An arginine sits just past the last strand of a universal stress protein from Myxococcia, offering a partner both a positive charge and a long side chain to lie against. The strand leading up to it is hydrophobic, as is part of a neighboring helix. Together they form the site for a 63-residue minibinder.

The target sequence, which may be one domain of the full protein: MSNASRIFVALDASDGAPVVLAAAMKLADLSGGKLVLFRAVGIPPDLPPAIFEMTNSRVEETLLKNARKDLELHATAAEGRVEKIHAAFGTAWDTICREAKEVGADLIVIGSLGHSRFARMLGTTAAKVVNNADLNVLVVRTIL

The starting binder: MSKPEVRLNPDGSLTLRGAEIRETPDSVEVKIDGVWFIANPKSEPEIYVDPDGSKYVVVRRRR

Structure prediction before any mutation:
Amino acid sequence: MSNASRIFVALDASDGAPVVLAAAMKLADLSGGKLVLFRAVGIPPDLPPAIFEMTNSRVEETLLKNARKDLELHATAAEGRVEKIHAAFGTAWDTICREAKEVGADLIVIGSLGHSRFARMLGTTAAKVVNNADLNVLVVRTIL
Amino acid sequence: MSKPEVRLNPDGSLTLRGAEIRETPDSVEVKIDGVWFIANPKSEPEIYVDPDGSKYVVVRRRR
Repeated sequence: MSNASRIFVALDASDGAPVVLAAAMKLADLSGGKLVLFRAVGIPPDLPPAIFEMTNSRVEETLLKNARKDLELHATAAEGRVEKIHAAFGTAWDTICREAKEVGADLIVIGSLGHSRFARMLGTTAAKVVNNADLNVLVVRTIL
Repeated sequence: MSKPEVRLNPDGSLTLRGAEIRETPDSVEVKIDGVWFIANPKSEPEIYVDPDGSKYVVVRRRR
């Protein structure tokens, strides 16, 4: 069992993701921990339902592959702080909570903004993670 | 001013020390190296004061 702290960092495709990553790098440096970068992948809302039903497994493979490519770029930017990247298909808050527990993380780090641009408040994903996770959650303010 | 601290404690709690601490109706926020972190927005984070007057937050996951 590792003695090093493990910090689970959920990154989406938003402009806030670099801010969340930079904050997580500070947490890793200060805690002596390592990062696990995570992306939850869901069905694009603009994909026609009929096409999705006919090609679901290929769409999932493509979305997961693209998510992993983005996470690899983030891991490179994190300059050796990342021990693992991971992408999983599913509802964002549920997969974040589940996957963080499965990898044995000690802390979940997420951004404050979901899809709401007006939020002094937590976005829907962040709020649900805070309310449902078995781990401590730190939320990074990404207000510009 | 004390140095920033982030410690993941063996009991599962989290200790945070930053340049600023602020309380909101729902949460406690800590500013660490220019970045605000919201600590367990729906929990009861505890603010502690050292003998020298410096402050830190301990955050426990609710049960």

In the starting model, the binder's fifth strand pairs with the target's backbone at Val137, Val139 and that arginine, Arg141. Binder Phe37 reaches target Ala23, Leu27, Leu138 and Val140, bridging helix and strand.

Every structure and binding effect here is computed, and none is measured. A script picks substitutions in the binder, and each mutant is compared with the template, the best design up to that point.

## Position 3

The p.Lys3Glu mutant is predicted to bind about as strongly as the template. Neither lysine nor glutamate makes a lasting contact from this loop, which probably explains why reversing the charge matters so little. Lys3 stays.

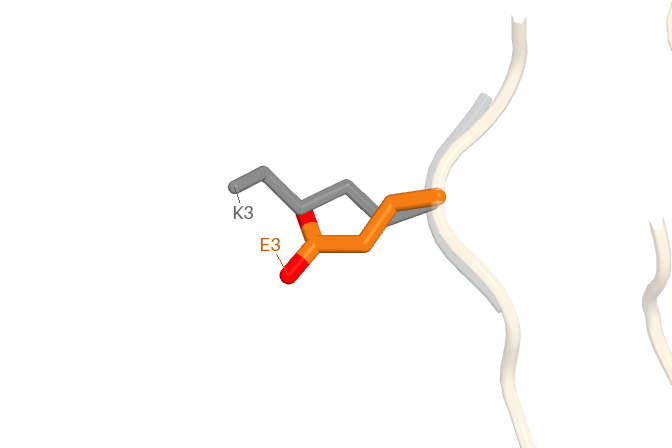
Close-up of p.Lys3Glu, with the old side chain gray and the new one orange; target residues, blue in these views, are too distant to appear. Each close-up shows one of several predicted models, with close polar atoms joined by dashes; the text follows the consensus of the predictions, so the two can differ.

## Positions 59, 61 and 62

With p.Val59Asn, p.Arg61Leu and p.Arg62His, modelled engagement of the target is essentially unchanged. Asn59 hydrogen-bonds to target Asn136, and Leu61 settles against target Leu135 and Asn136, where the old residues only grazed. However, His62 loses the arginine's hydrogen bond to the backbone of target Asn131, and binder Leu8 leaves its partners. Gains and losses may cancel, and the template stands.

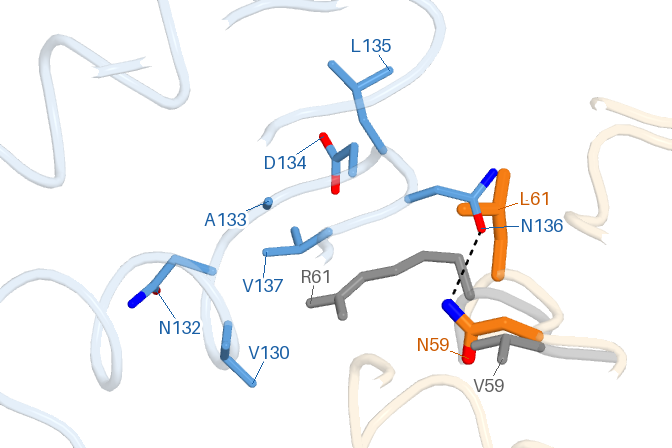
The p.Arg61Leu and p.Val59Asn substitutions beside target Asp134, Leu135 and Asn136.

## Positions 14, 41 and 60

Predicted binding after p.Leu14Glu, p.Pro41Ala and p.Arg60Phe is far weaker, and the mutant cannot be placed reliably. In the template, Leu14 rests on target Leu138, Pro41 meets target Val130, and Arg60 brushes target Asn136. A charge against Leu138 is a plausible culprit, though the effects cannot be separated. All three are dropped.

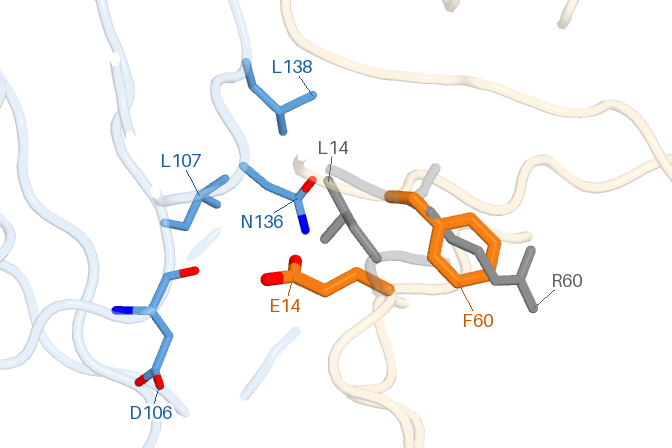
The p.Leu14Glu and p.Arg60Phe substitutions, laid onto the earlier design's pose, near target Leu107, Asn136 and Leu138.

## Positions 32 and 39

The mutant carrying p.Ile32Phe and p.Ala39Ser is expected to bind much less strongly than the template and has no dependable docking position. Ile32 only skimmed target Lys26 and Leu30, and Ala39 skimmed target Leu138. Such light contacts explain little; the ring may crowd its surroundings, or the hydroxyl may suit the leucine poorly. Neither is kept.

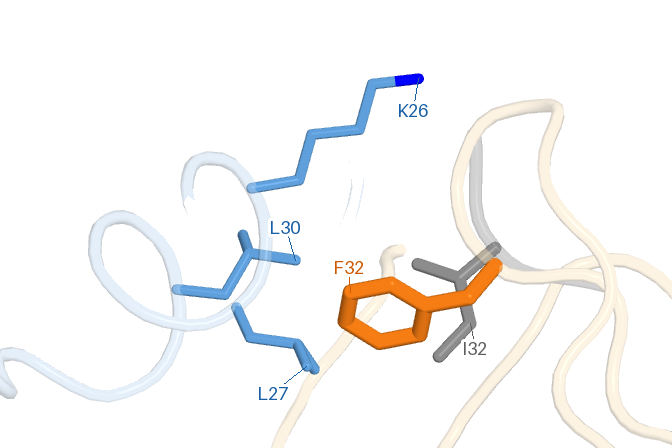
The p.Ile32Phe substitution next to target Lys26, Leu27 and Leu30.

## Positions 4 and 33

With p.Pro4Met and p.Asp33Lys, computed engagement wanes sharply and the binder's placement becomes uncertain. Pro4 lay against target Leu30, and Asp33 against target Lys26. Lysine facing lysine could be repulsive, while losing proline could loosen the first loop. The template keeps both originals.

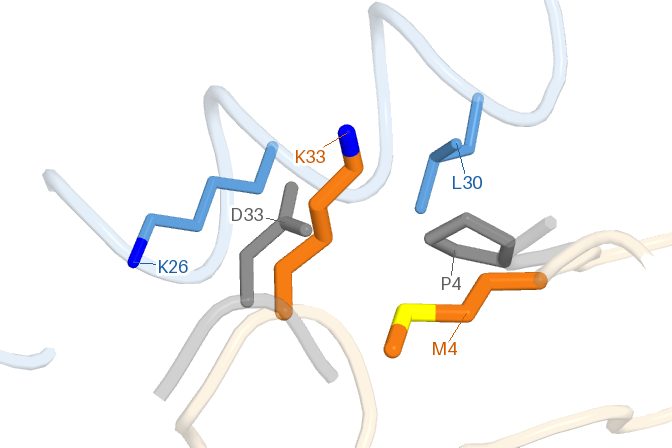
The p.Asp33Lys and p.Pro4Met substitutions with target Lys26 and Leu30.

## Positions 14, 16 and 60

After p.Leu14Phe, p.Leu16Trp and p.Arg60Thr, predicted binding is much weaker, with no trustworthy arrangement of the pair. Both binder leucines touched target Leu138, while Arg60 was peripheral. Two large rings may overfill the space around that one target leucine, although no substitution is tested alone. The mutant is set aside.

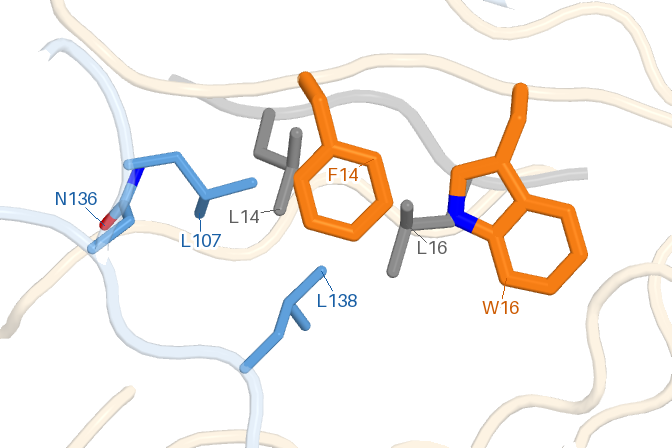
The p.Leu14Phe and p.Leu16Trp substitutions around target Leu107, Asn136 and Leu138.

## Position 41

The p.Pro41Ser mutant is predicted to bind more strongly than the template. Serine gives up proline's contact with target Val130 and makes no steady one of its own, but binder Val59 gains a backbone hydrogen bond to target Asn136. The benefit therefore looks indirect, perhaps a small shift in how the binder sits. This becomes the template.

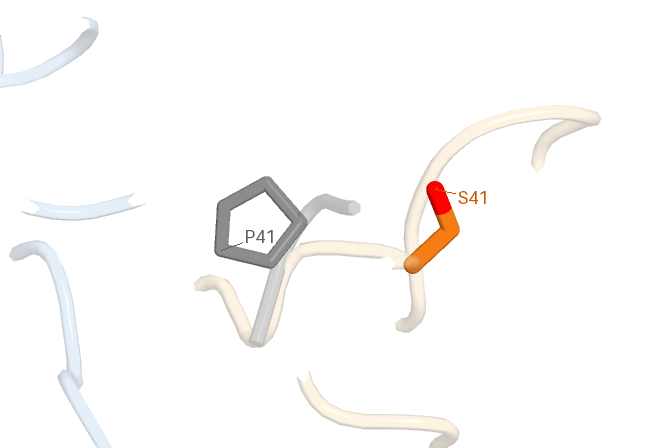
Close-up of p.Pro41Ser, with the old binder laid onto the new pose and no target residue near enough to draw.

## Position 6

Modelled engagement by the p.Val6Thr mutant falls steeply, leaving its position on the target in doubt. Val6 nestled against Leu27, Leu30 and Ser31 of the target helix. Threonine has nearly the same shape but swaps a methyl for a hydroxyl, which is probably costly to bury beside leucines. Val6 stays.

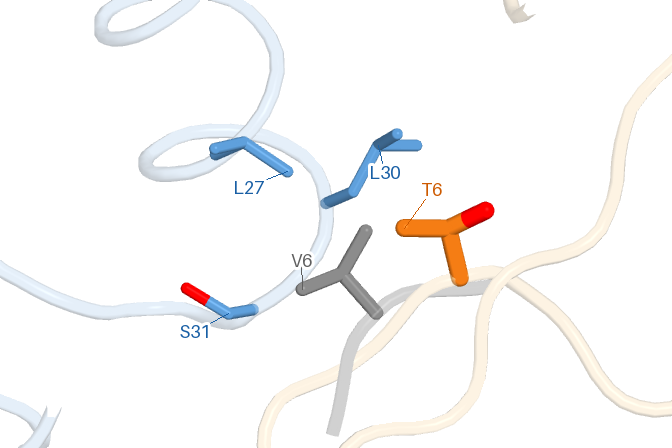
The p.Val6Thr substitution facing target Leu27, Leu30 and Ser31.

## Position 8

Binding after p.Leu8Gly is predicted to be weaker. Leucine contacted target Ser5 and Leu107, whereas glycine only grazes target Ser2, Asn3 and Ala4. Binder Leu14 picks up Leu107, but binder Val59 loses its hydrogen bond. Removing the side chain likely leaves this patch underfilled and may also loosen the binder's strand. The substitution is discarded.

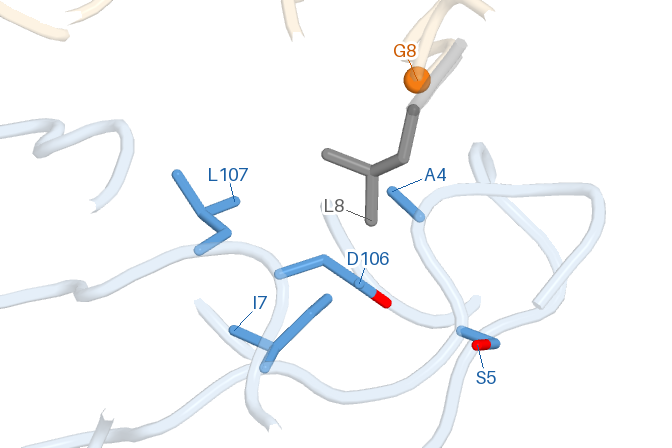
The p.Leu8Gly substitution near target Ser5, Ile7 and Leu107.

## Positions 6, 12 and 22

Combining p.Val6Met, p.Gly12Tyr and p.Arg22Trp gives a mutant expected to bind far less strongly than the template. Met6 keeps target Leu27 and reaches Leu107 but loses Leu30 and Ser31, while binder Leu8 shifts from target Ser5 and Leu107 to Asp106. Tyr12 retains the backbone hydrogen bond to target Asn136. Trp22 removes a like charge near target Arg141 and meets Arg117 and Arg120 instead. The disturbed fit around positions 6 and 8 may outweigh that relief, and nothing is carried forward.

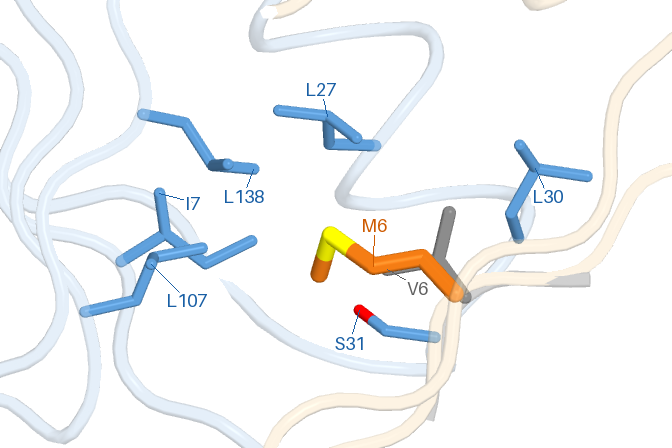
The p.Val6Met substitution among target Leu27, Leu30, Ser31 and Leu107.

## Positions 12 and 38

With p.Gly12Ile and p.Ile38Leu, predicted engagement drops a long way. The backbone hydrogen bonds from position 12 to target Asn136 and from position 38 to target Val139 both survive, and Leu38 even adds contact with target Arg141. The contacts do not explain the loss. Glycine permits backbone angles that isoleucine resists, so strain is one possibility. The template is unchanged.

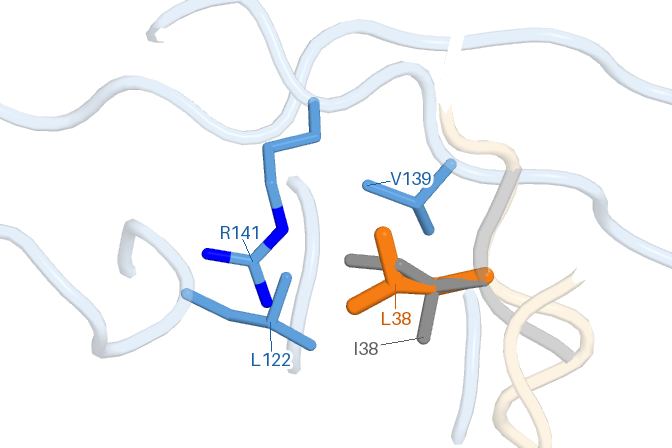
The p.Ile38Leu substitution beside target Leu122, Val139 and Arg141.

## Position 36

Computed binding after p.Trp36Val is weaker. Valine preserves the backbone pairing with target Arg141 and still touches it, and binder Asp33 gains a salt bridge to target Lys26. Tryptophan's broad ring probably covers the arginine better and can attract its charge, which valine cannot. Trp36 remains.

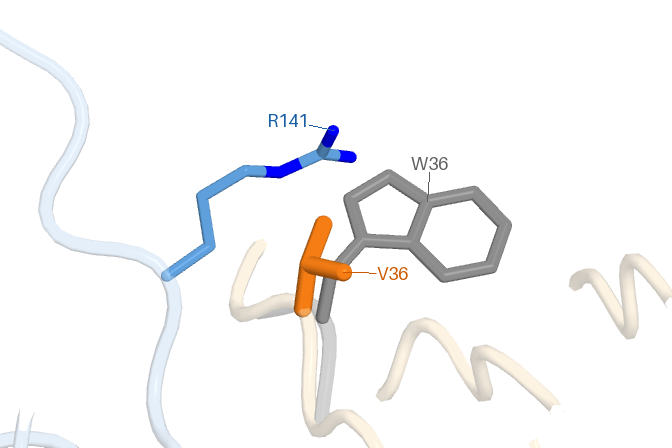
The p.Trp36Val substitution against target Arg141.

## Positions 8 and 37

The p.Leu8Asn and p.Phe37His mutant is predicted to bind much less strongly than the template, and no convincing complex emerges. Leu8 covered target Ser5 and Leu107, while Phe37 occupied the hydrophobic groove between the target's helix and strand. Both replacements are more polar, so either could be a poor fit for these oily surfaces. Both are rejected.

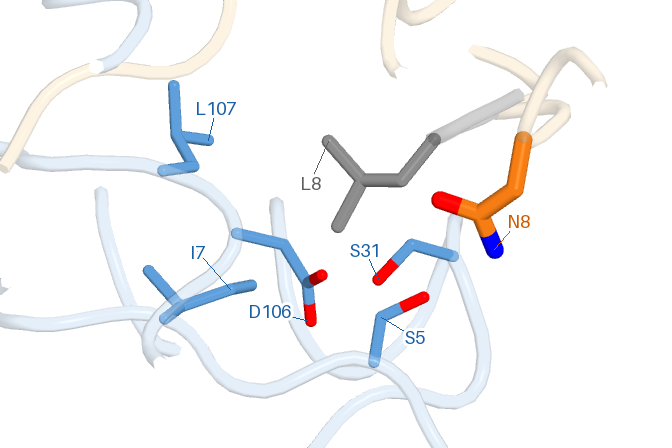
The p.Leu8Asn substitution, laid onto the earlier design's pose, near target Ser5, Ile7 and Leu107.

## Positions 8 and 43

With p.Leu8Phe and p.Ser43Gln, modelled engagement intensifies. Phe8 keeps target Ser5 and Leu107 and extends to Ile7, Ser31 and Asp106. Where Ser43 just brushed target Asn136, Gln43 lies against target Val137 and hydrogen-bonds to its backbone. Both longer side chains appear to reach unused surface, so the credit cannot be assigned to either. The pair enters the template.

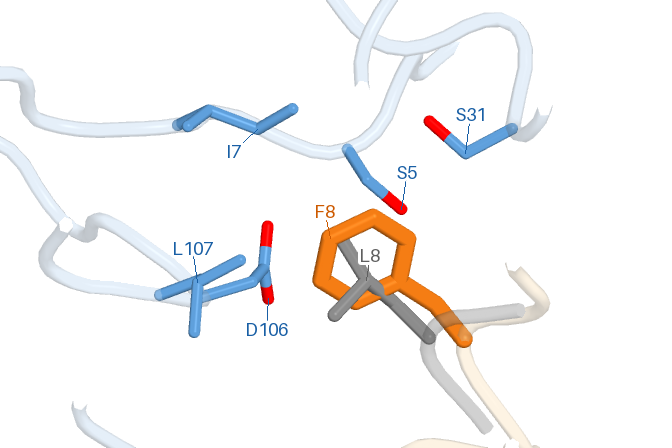
The p.Leu8Phe substitution with target Ser5, Ile7, Ser31, Asp106 and Leu107.

## Position 6 again

Predicted binding after p.Val6Ala is about the same. Alanine loses target Leu27, keeps Leu30, and forms a backbone-to-backbone hydrogen bond with Ser31. Set beside the threonine result, this suggests that the position tolerates a smaller side chain more readily than a polar one. The template retains valine.

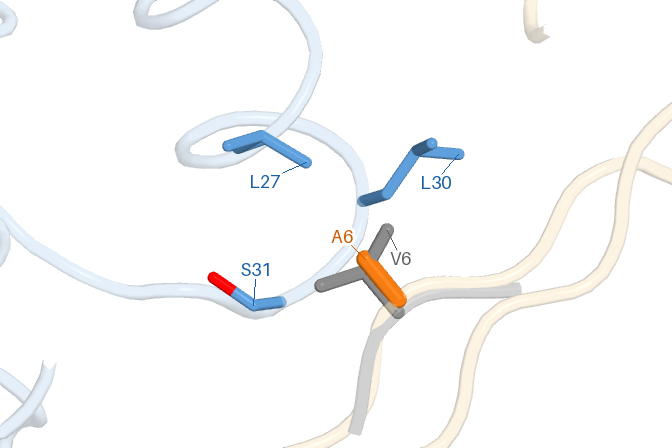
The p.Val6Ala substitution facing target Leu27, Leu30 and Ser31.

## Positions 6, 38 and 61

The mutant with p.Val6Arg, p.Ile38Ala and p.Arg61Lys is expected to bind far less strongly than the template, and its orientation is unresolved. Arg6 brings a large, charged group to the target's helix leucines, and Ala38 removes most of a side chain that lay against target Val139 and Arg141. Either seems likelier to matter than the conservative swap at Arg61, which hardly reached target Asn136. None is adopted.

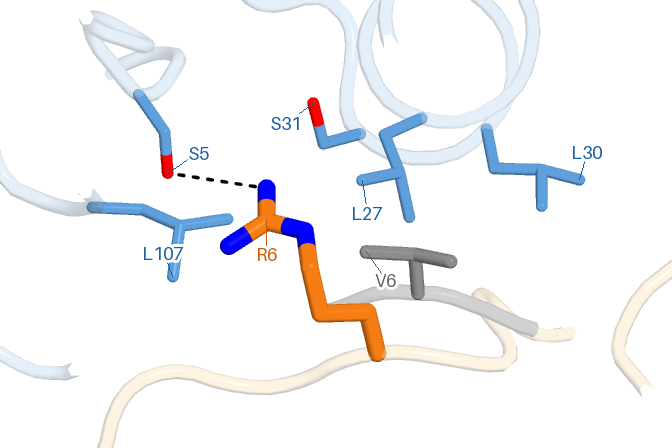
The p.Val6Arg substitution near target Leu27, Leu30, Ser31 and Leu107.

## Positions 6, 33 and 39

With p.Val6Ala, p.Asp33Leu and p.Ala39Ile, computed engagement strengthens. Ala6 again trades target Leu27 for a backbone bond to Ser31. Leu33 keeps aspartate's contact with target Lys26, adds a backbone hydrogen bond to it, and reaches Leu30. Ile39 sits against target Leu138, which alanine only skimmed. A backbone bond to target Asn136 also passes from binder Gly12 to Arg60. Since Ala6 alone was neutral, the added hydrophobic bulk at 33 and 39 is the likelier source of the gain. All three join the template.

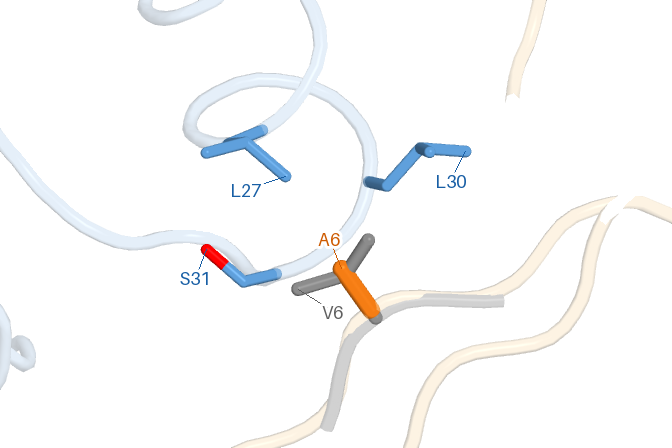
The p.Val6Ala substitution of this mutant beside target Leu27, Leu30 and Ser31.

## Positions 4, 35 and 42

After p.Pro4Glu, p.Val35Phe and p.Lys42Ser, predicted binding is roughly unchanged. Phe35 adds target Val19 and Ala22 to valine's partners, Ala23 and Lys26. Meanwhile, Glu4 has only a glancing contact with target Leu30, Ser42 loses lysine's hydrogen bond to target Asn131, and binder Leu33 loses its bond to Lys26. These changes may offset one another, and the template stands.

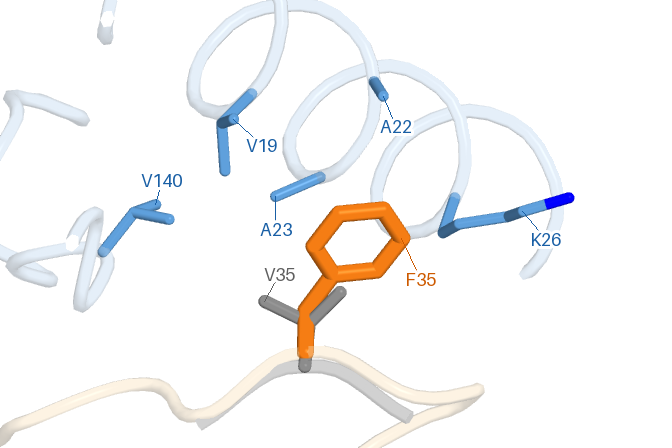
The p.Val35Phe substitution along target Val19, Ala22, Ala23 and Lys26.

## What the target wants

The best design carries p.Val6Ala, p.Leu8Phe, p.Asp33Leu, p.Ala39Ile, p.Pro41Ser and p.Ser43Gln. It is predicted to bind far more strongly than the starting binder, with a confidently modelled interface.

Its sequence: MSKPEARFNPDGSLTLRGAEIRETPDSVEVKILGVWFIINSKQEPEIYVDPDGSKYVVVRRRR

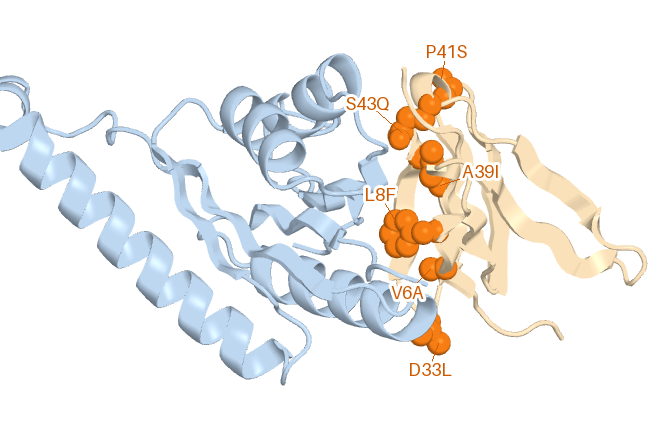
The whole final complex, with the target pale blue, the binder pale orange and the side chains that differ from the start as orange spheres.

The predictions favor a binder that pairs its backbone with the target's last strand and covers the hydrophobic surface alongside. Binder Trp36 and Ile38 hold that pairing at target Arg141 and Val139, and a large aromatic suits position 36. Binder Glu29 supplies a salt bridge to the arginine. Phe37 fills the groove, while aliphatic side chains at 14, 16 and 39 surround target Leu138.

Toward the helix, the favored designs have a small nonpolar residue at binder position 6, a large hydrophobic one at 8 near target Leu107, and leucine at 33 against target Lys26 and Leu30. In the binder's loop after the pairing strand, they have serine rather than proline at 41 and glutamine at 43, reaching the backbone of target Val137.

The clearest things to avoid, each tested alone, are threonine at 6, glycine at 8 and valine at 36. Combined mutants also caution against polar or charged groups on the hydrophobic patch, paired large rings at 14 and 16, lysine opposite target Lys26, and replacing Gly12 or Ile38.